The target is a VapC family toxin of a type II toxin-antitoxin system from Armatimonas sp., possibly a single domain of it: MPSYLLDTNIFVHAIRNSTLWQTKIVPLHDPLNTIPACVYSVVTEGELRSLVHQLGWGAAKHTQLQSLLAQIRRLDISTTAILQDYATIDSHCRTSGFTLSKNDLWIAATASALGLTLLTTDKDFDPLDGVFLNRIWIDPT

The starting design is a 90-residue minibinder: SITIKNKKLSYKEIFDLMKKAGAAEEIKKVEVEDKNYPKDALDDDEDDYIDVEELTAKKKDGKVVMKIKNANGNKLELTLEGKTIRLKLQ

Computed backbone of the complex, before any changes:
């Protein structure tokens, strides 16, 4: 069982070596050195690769991204369990009036279907915590 | 107002242009405003740059608004209000 499913913002903090990475994420969770190792969704890889283009990341950040993606196991979204949980969570959000981006829905469905704890700096998953998935929120303030 | 065409600019240079347009002395925070991307995805790293096809910047309603079209067709909008730059991906 992987220690965490890593949300996209965790990778951004690692690549930037941000103050939050150094003072909160690493001391509390150390996501690159967990036993068992962490995983990430193919959706997260798509988001990170899009950020490269949108924000014009330089060669150093390209290299760091490639290194991180190569050393951490990636999960596909095509399994029946993930597809079913996507539909269930999406229906719940619609009927409850909660808004979650489509990419966050896929990440939530992956955590839910596989029983993974989601590590994130994003509060948008709050309505799902303890309902469909377990989530660790790191306050980015 | 500022207009720049067909030039490669680092984010440091872009932020300096925003400060100039608003007569601001200091930037304390840079945030990305996008539902799909983390708020802190952007910094002033000198190795990060935009191939600018067209950039305009002007002060409007007490803030600097900068609009960028890059050579790949991506559009970005940045605002400077107080000491905070916010970037919205178009």
């Amino acid at each position: 069982m992987p220690s965490y499913l890593l949300d996209t913002n965790i990778f951004v903090h690692a690549i930037r070596n941000s103050t939050l990475w150094q003072t909160k994420i690493v001391p509390l969770h150390d996501p690159l050195n967990t036993i068992p190792a962490c995983v990430y969704s193919v959706v997260t890889e798509g988001e990170l690769r899009s950020l490269v283009h949108q924000l014009g990341w330089g060669a150093a950040k390209h290299t760091q991204l490639q290194s991180l993606l190569a050393q951490i196991r990636r999960l596909d979204i095509s399994t029946t369990a993930i597809l079913q949980d996507y539909a269930t969570i999406d229906s719940h959000c619609r009927t409850s009036g909660f808004t979650l981006s489509k990419n966050d829905l896929w990440i939530a469905a992956t955590a839910s279907a596989l029983g993974l704890t989601l590590l994130t700096t994003d509060k948008d998953f709050d309505p799902l915590d303890g309902v469909f998935l377990n989530r660790i929120w790191i306050d980015p303030t | 107002s500022i207009t720049i065409k067909n030039k490669k600019l680092s984010y440091k240079e872009i932020f300096d242009l925003m400060k100039k347009a608003g007569a601001a002395e200091e930037i304390k925070k840079v945030e990305v405003e996008d539902k799909n991307y983390p708020k802190d995805a952007l910094d002033d790293d000198e190795d990060d740059y935009i191939d600018v096809e067209e950039l305009t910047a002007k002060k409007k309603d007490g803030k600097v608004v900068m609009k960028i079209k890059n050579a790949n067709g991506n559009k970005l909008e940045l605002t400077l209000e107080g000491k905070t730059i916010r970037l919205k991906l178009q």

The site on the target includes a helical stretch from T8 to R16, a helix carrying H53, Q54 and L55, and the G56-W57-G58 loop leading into A59, A60 and K61. The acidic D104, D122 and D124 also border it. All structures and binding outcomes here are computational estimates, and none has been measured. Each round makes one or more swaps in the incumbent, the best binder so far.

## Round 1: Y49V

What happens when the binder's loop residue Y49 becomes valine? Predicted binding is stronger, and Y49V is carried forward.

Both residues make the same backbone-to-backbone hydrogen bond with the target's G56, so the aromatic ring appears dispensable. Elsewhere, binder P38 gains contact with target S18, and binder D43 with target R16. A smaller, β-branched side chain may help the loop settle.

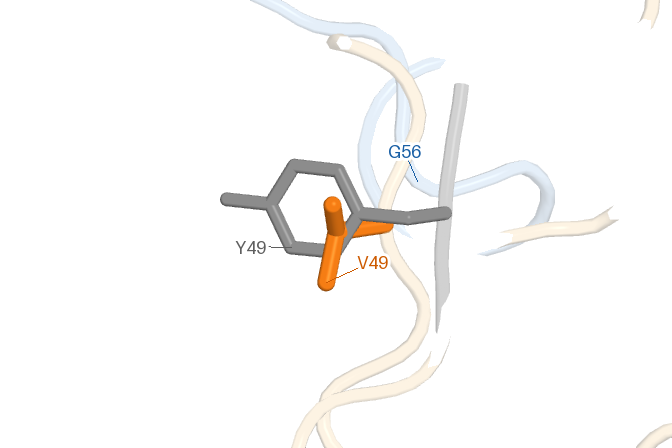
Y49V beside the target's G56, with the old side chain gray, the new one orange and target residues blue. Throughout, dashed lines are the polar contacts of just the one model drawn; the text follows the consensus of the predictions, so the two can differ.

## Round 2: N36H, I50A, N72T

How does the binder fare with N36H and N72T in loops and I50A in a strand? The modelled interaction gets weaker, and the incumbent stays.

The variant has no reliable pose. In the incumbent, N36 rests against the target's T8 and N9 and hydrogen-bonds to N9, I50 lies against target L55, and N72 grazes target H53. Disturbed hydrogen bonds or lost hydrophobic bulk could be responsible, but the swaps cannot be judged separately.

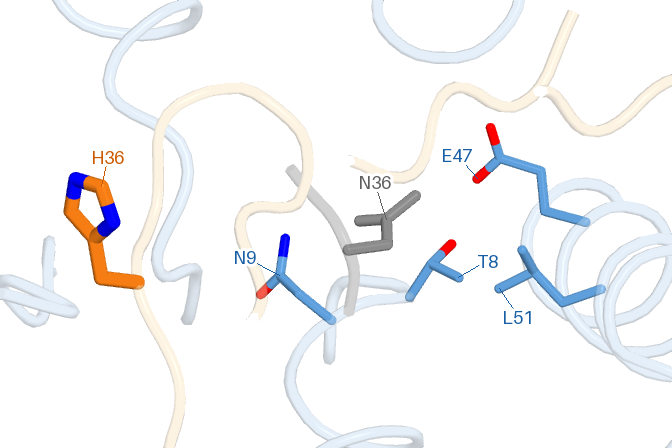
N36H laid onto the earlier pose, with the target's T8, N9, E47 and L51.

## Round 3: D48V

What does valine do in place of the binder's loop residue D48? The design is far less likely to bind, by the model, and is set aside.

D48 packs against the target's W57 and K61, hydrogen-bonds to the G58 backbone and forms a salt bridge with K61. Valine's side chain can make neither polar interaction, which may be why no convincing pose emerges.

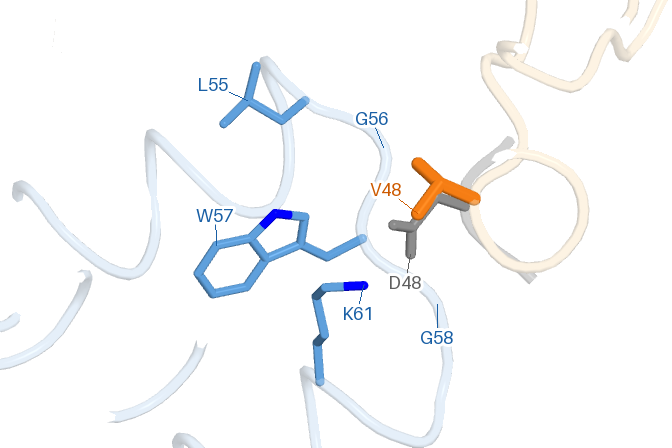
D48V laid onto the earlier pose, with the target's L55 to G58 and K61.

## Round 4: D48T

And if D48 becomes threonine? Predicted binding is about the same, so the incumbent keeps its aspartate.

T48 only brushes the target's L55, G56 and W57. The salt bridge and hydrogen bond are gone, and binder Y11 stops packing against target L55. The contacts do not explain this tolerance. Threonine resembles valine in shape, so its hydroxyl may matter, and a negative charge is evidently not indispensable.

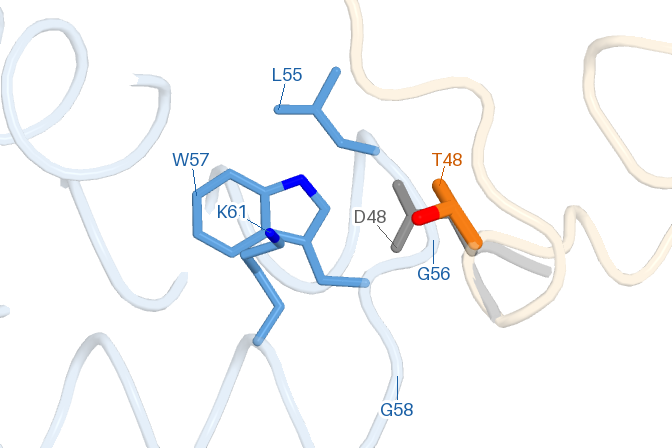
D48T with the target's L55 to G58 and K61.

## Round 5: D47E, L76M, L80S

What follows from D47E in a binder loop together with L76M and L80S in a strand? The modelled interaction gets stronger, and all three swaps join the incumbent.

D47 only skims the target's G56 to G58, whereas the longer glutamate reaches a hydrogen bond with the backbone of target A60. Position 76 grazes target Q54 before and after, and position 80 has no lasting target contact. The new bond is a plausible cause, though this round does not isolate it.

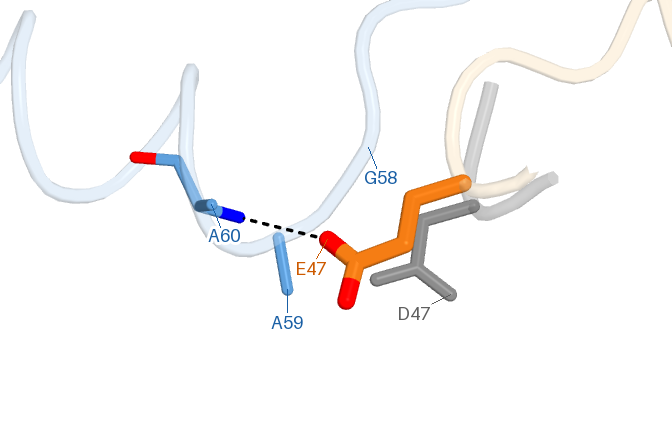
D47E with the target's G58, A59 and A60.

## Round 6: D48N

What is the effect of replacing D48 with its neutral counterpart, asparagine? Predicted binding is much weaker, and D48 stays.

N48 keeps the contact with target W57 and the bond to the G58 backbone, but loses target K61. Binder D45 also loses its salt bridge to K61, and binder I50 leaves target L55. New contacts from binder D43 to target K61 and binder E47 to target A59 do not compensate. Since threonine was tolerated, the wider rearrangement may matter more than the missing charge.

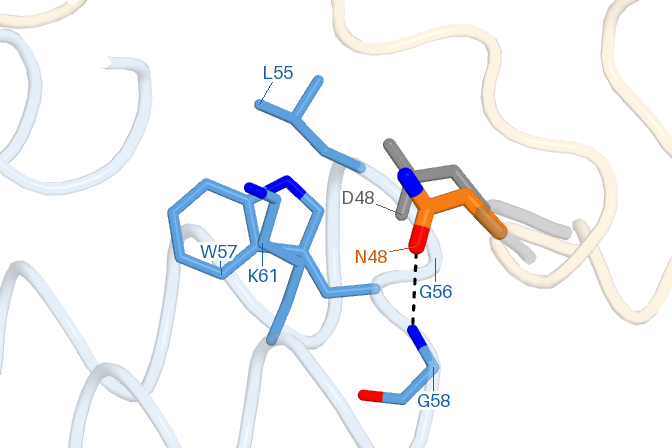
D48N with the target's L55 to G58 and K61.

## Round 7: E47S, V49L, M76L

Where do E47S, V49L and M76L together leave the binder? By the model it is much less likely to bind, and none is kept.

Short S47 loses the bond to target A60, L49 loses the backbone bond to target G56, and L76 only grazes target Q54 and L55. Binder D48 gives up target W57 and its K61 salt bridge, while binder I50 slides from target L55 to G56. The loop seems to shift, but no single swap can be blamed.

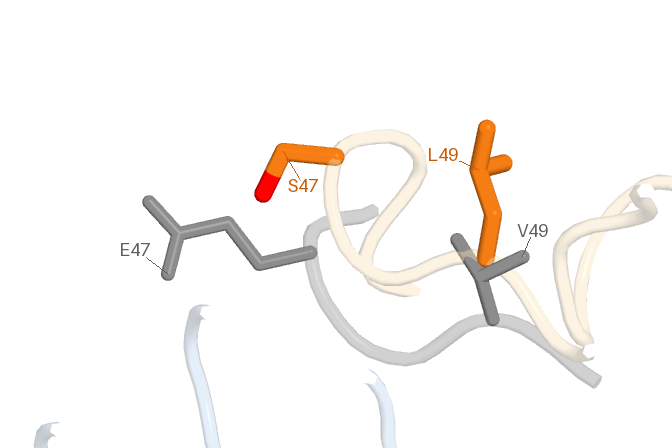
E47S and V49L, with the old binder laid onto the new pose and no target residue close enough to draw.

## Round 8: K19V

What comes of changing K19, in the binder's first helix, to valine? Predicted binding strengthens, and K19V enters the incumbent.

Neither residue touches the target steadily, so the contacts offer no explanation. An indirect effect on the binder's fold or net charge is possible.

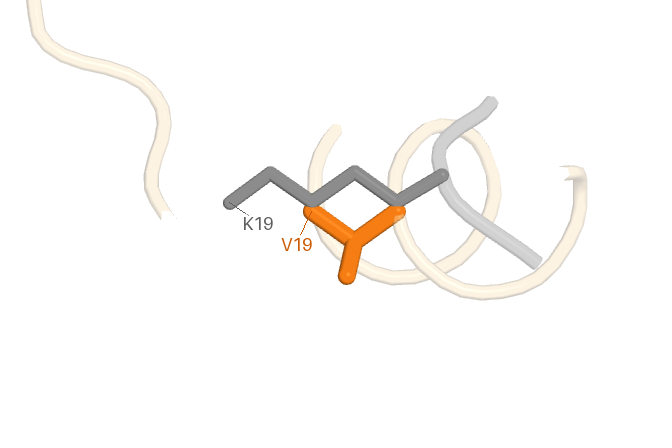
K19V, with no target residue close enough to draw.

## Round 9: N72Q

What does lengthening the binder's loop residue N72 to glutamine do? The modelled interaction is essentially unchanged, and N72 remains.

Glutamine packs against the target's H53, which asparagine hardly reaches, and binder N70 gains a hydrogen bond to the H53 backbone. Extra contact here seems to add little.

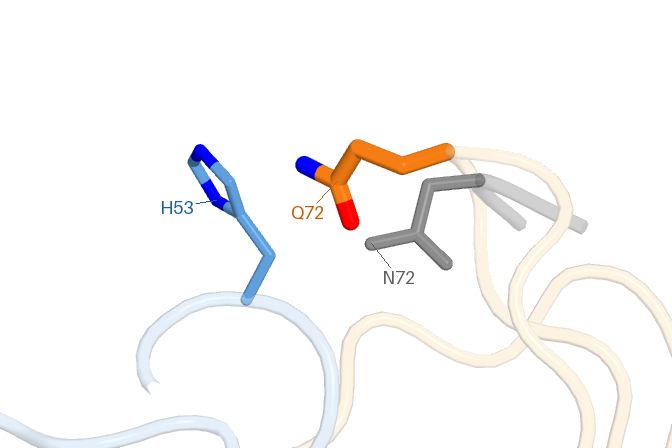
N72Q beside the target's H53.

## Round 10: Y37R, D45G, D48Y

How do the loop swaps Y37R, D45G and D48Y work together? Predicted binding is far weaker, and the incumbent stands.

No dependable pose is found. Binder Y37 normally lies against the target's V12, R16 and L55 and hydrogen-bonds to R16, while binder D45 and D48 pair with target K61. Removing those acids and placing an arginine near R16 probably suits this positive surface poorly, though each swap's share is unknown.

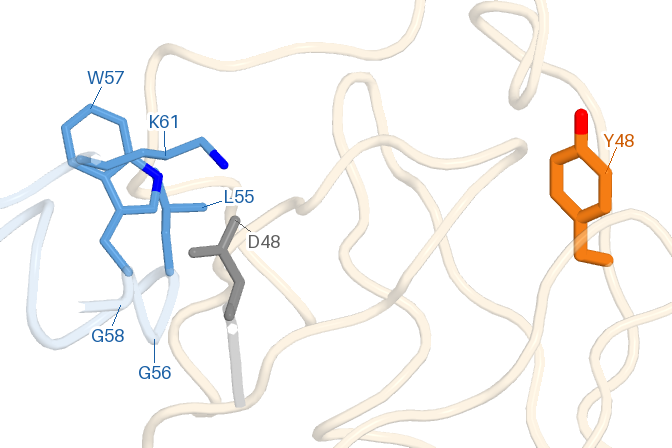
D48Y laid onto the earlier pose, with the target's L55 to G58 and K61.

## Round 11: D48H

What about histidine at binder position 48? The model makes binding far less likely, so aspartate is retained.

Again the pose is unresolved. A bulkier ring without negative charge may fit poorly where aspartate meets the target's W57, G58 and K61.

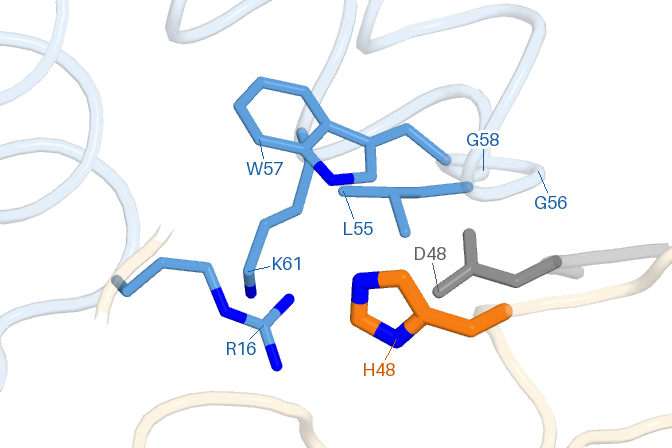
D48H with the target's R16, L55 to G58 and K61.

## Round 12: L42M

What happens when the binder's loop residue L42 becomes methionine? The modelled interaction weakens, and L42 stays.

Both side chains just skim the target's L55, so the contacts leave this unexplained. Branched leucine might support the loop's shape better than flexible methionine.

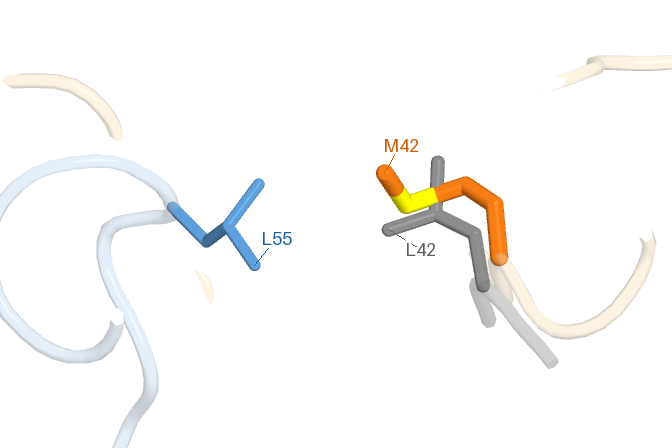
L42M near the target's L55.

## Round 13: K35Y

How does tyrosine do in place of the binder's loop residue K35? Predicted binding is much weaker, and the swap is dropped.

K35 forms salt bridges with the target's D104 and D122, whereas Y35 only brushes target N9 and D122. Binder N36 also loses its bond to the backbone of target N9. Binder Y37 and L89 gain contacts with target W57 and Q54 respectively, but the acidic patch appears to need a positive partner.

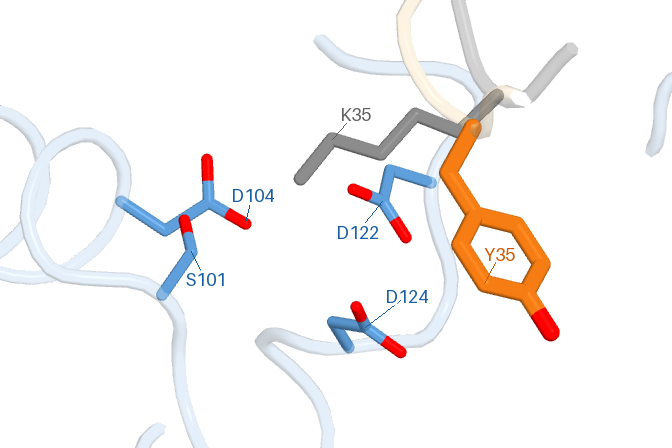
K35Y with the target's S101, D104, D122 and D124.

## Round 14: E47M

What if the binder's E47 becomes methionine? The modelled interaction gets far weaker, and glutamate is kept.

Methionine has similar length but no carboxylate. It loses the bond to target A60 and merely grazes target G56 and G58. Binder N36 loses its bonds to target N9, although binder K35 gains a salt bridge to target D124. Alongside the aspartate and serine variants, this suggests that position 47 needs both reach and a good hydrogen-bond acceptor.

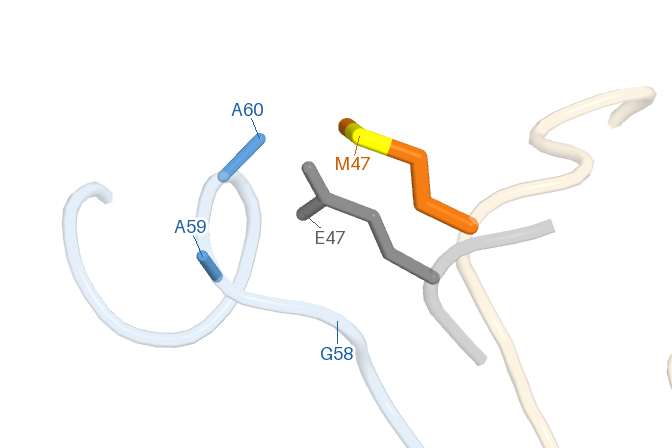
E47M with the target's G58, A59 and A60.

## Round 15: L89V

What does shortening L89, in the binder's last strand, to valine do? The design is much less likely to bind, by the model, so leucine stays.

L89 packs against the target's L55, while V89 meets Q54 instead. Binder K35 loses its salt bridge to target D122, and binder N36 loses target T8 and the N9 backbone, despite new contacts with target L51 and R16. Leucine's reach may help seat the whole binder.

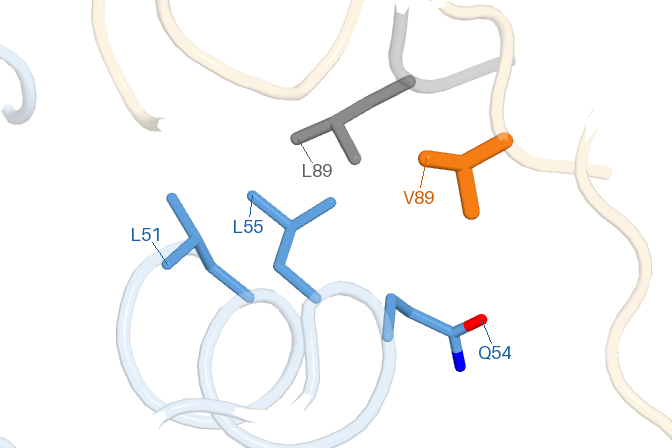
L89V with the target's L51, Q54 and L55.

## Round 16: K35N

What is the result of asparagine at binder position 35? Predicted binding is far weaker, and K35 remains.

N35 touches the target's D122 and hydrogen-bonds to D124, but the salt bridges disappear. As with tyrosine, binder N36 loses its bond to the backbone of target N9. Added packing against target W57 and R16 does not make up for this, again suggesting that lysine's charge and length matter.

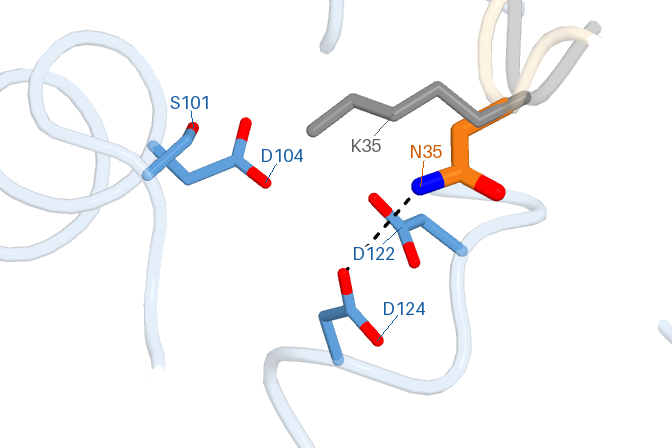
K35N with the target's S101, D104, D122 and D124.

## What the target favors

The best design is the round 8 incumbent, carrying K19V, D47E, Y49V, L76M and L80S. It has a confidently modelled interface and much stronger predicted binding than the start.

Its sequence is: SITIKNKKLSYKEIFDLMVKAGAAEEIKKVEVEDKNYPKDALDDDEEDVIDVEELTAKKKDGKVVMKIKNANGNKMELTSEGKTIRLKLQ

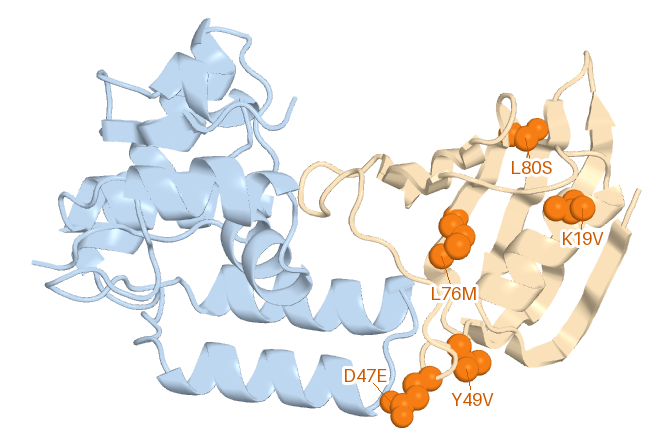
The final complex, with the target pale blue, the binder pale orange and side chains that differ from the start as orange spheres.

The predictions favor a long binder loop that matches the target's charges. Binder K35 meets target D104 and D122, while binder D43, D45 and D48 gather around target K61, with D43 also pairing with R16. Hydrogen bonds run from binder N36 to target N9, and from binder E47, D48 and V49 to the backbone of target A60, G58 and G56 respectively. Glutamate is favored at 47, compact valine at 49 and aspartate at 48, where threonine is the only tolerated replacement tried.

Target L55 is the hydrophobic center, covered by binder Y11, Y37, I50 and L89, although only L89 among these was tested alone. The predictions also favor keeping binder L42 and V19, for reasons the contacts do not reveal. They argue against neutral residues at 35, methionine at 42 or 47, valine, asparagine or histidine at 48, and a shorter side chain at 89.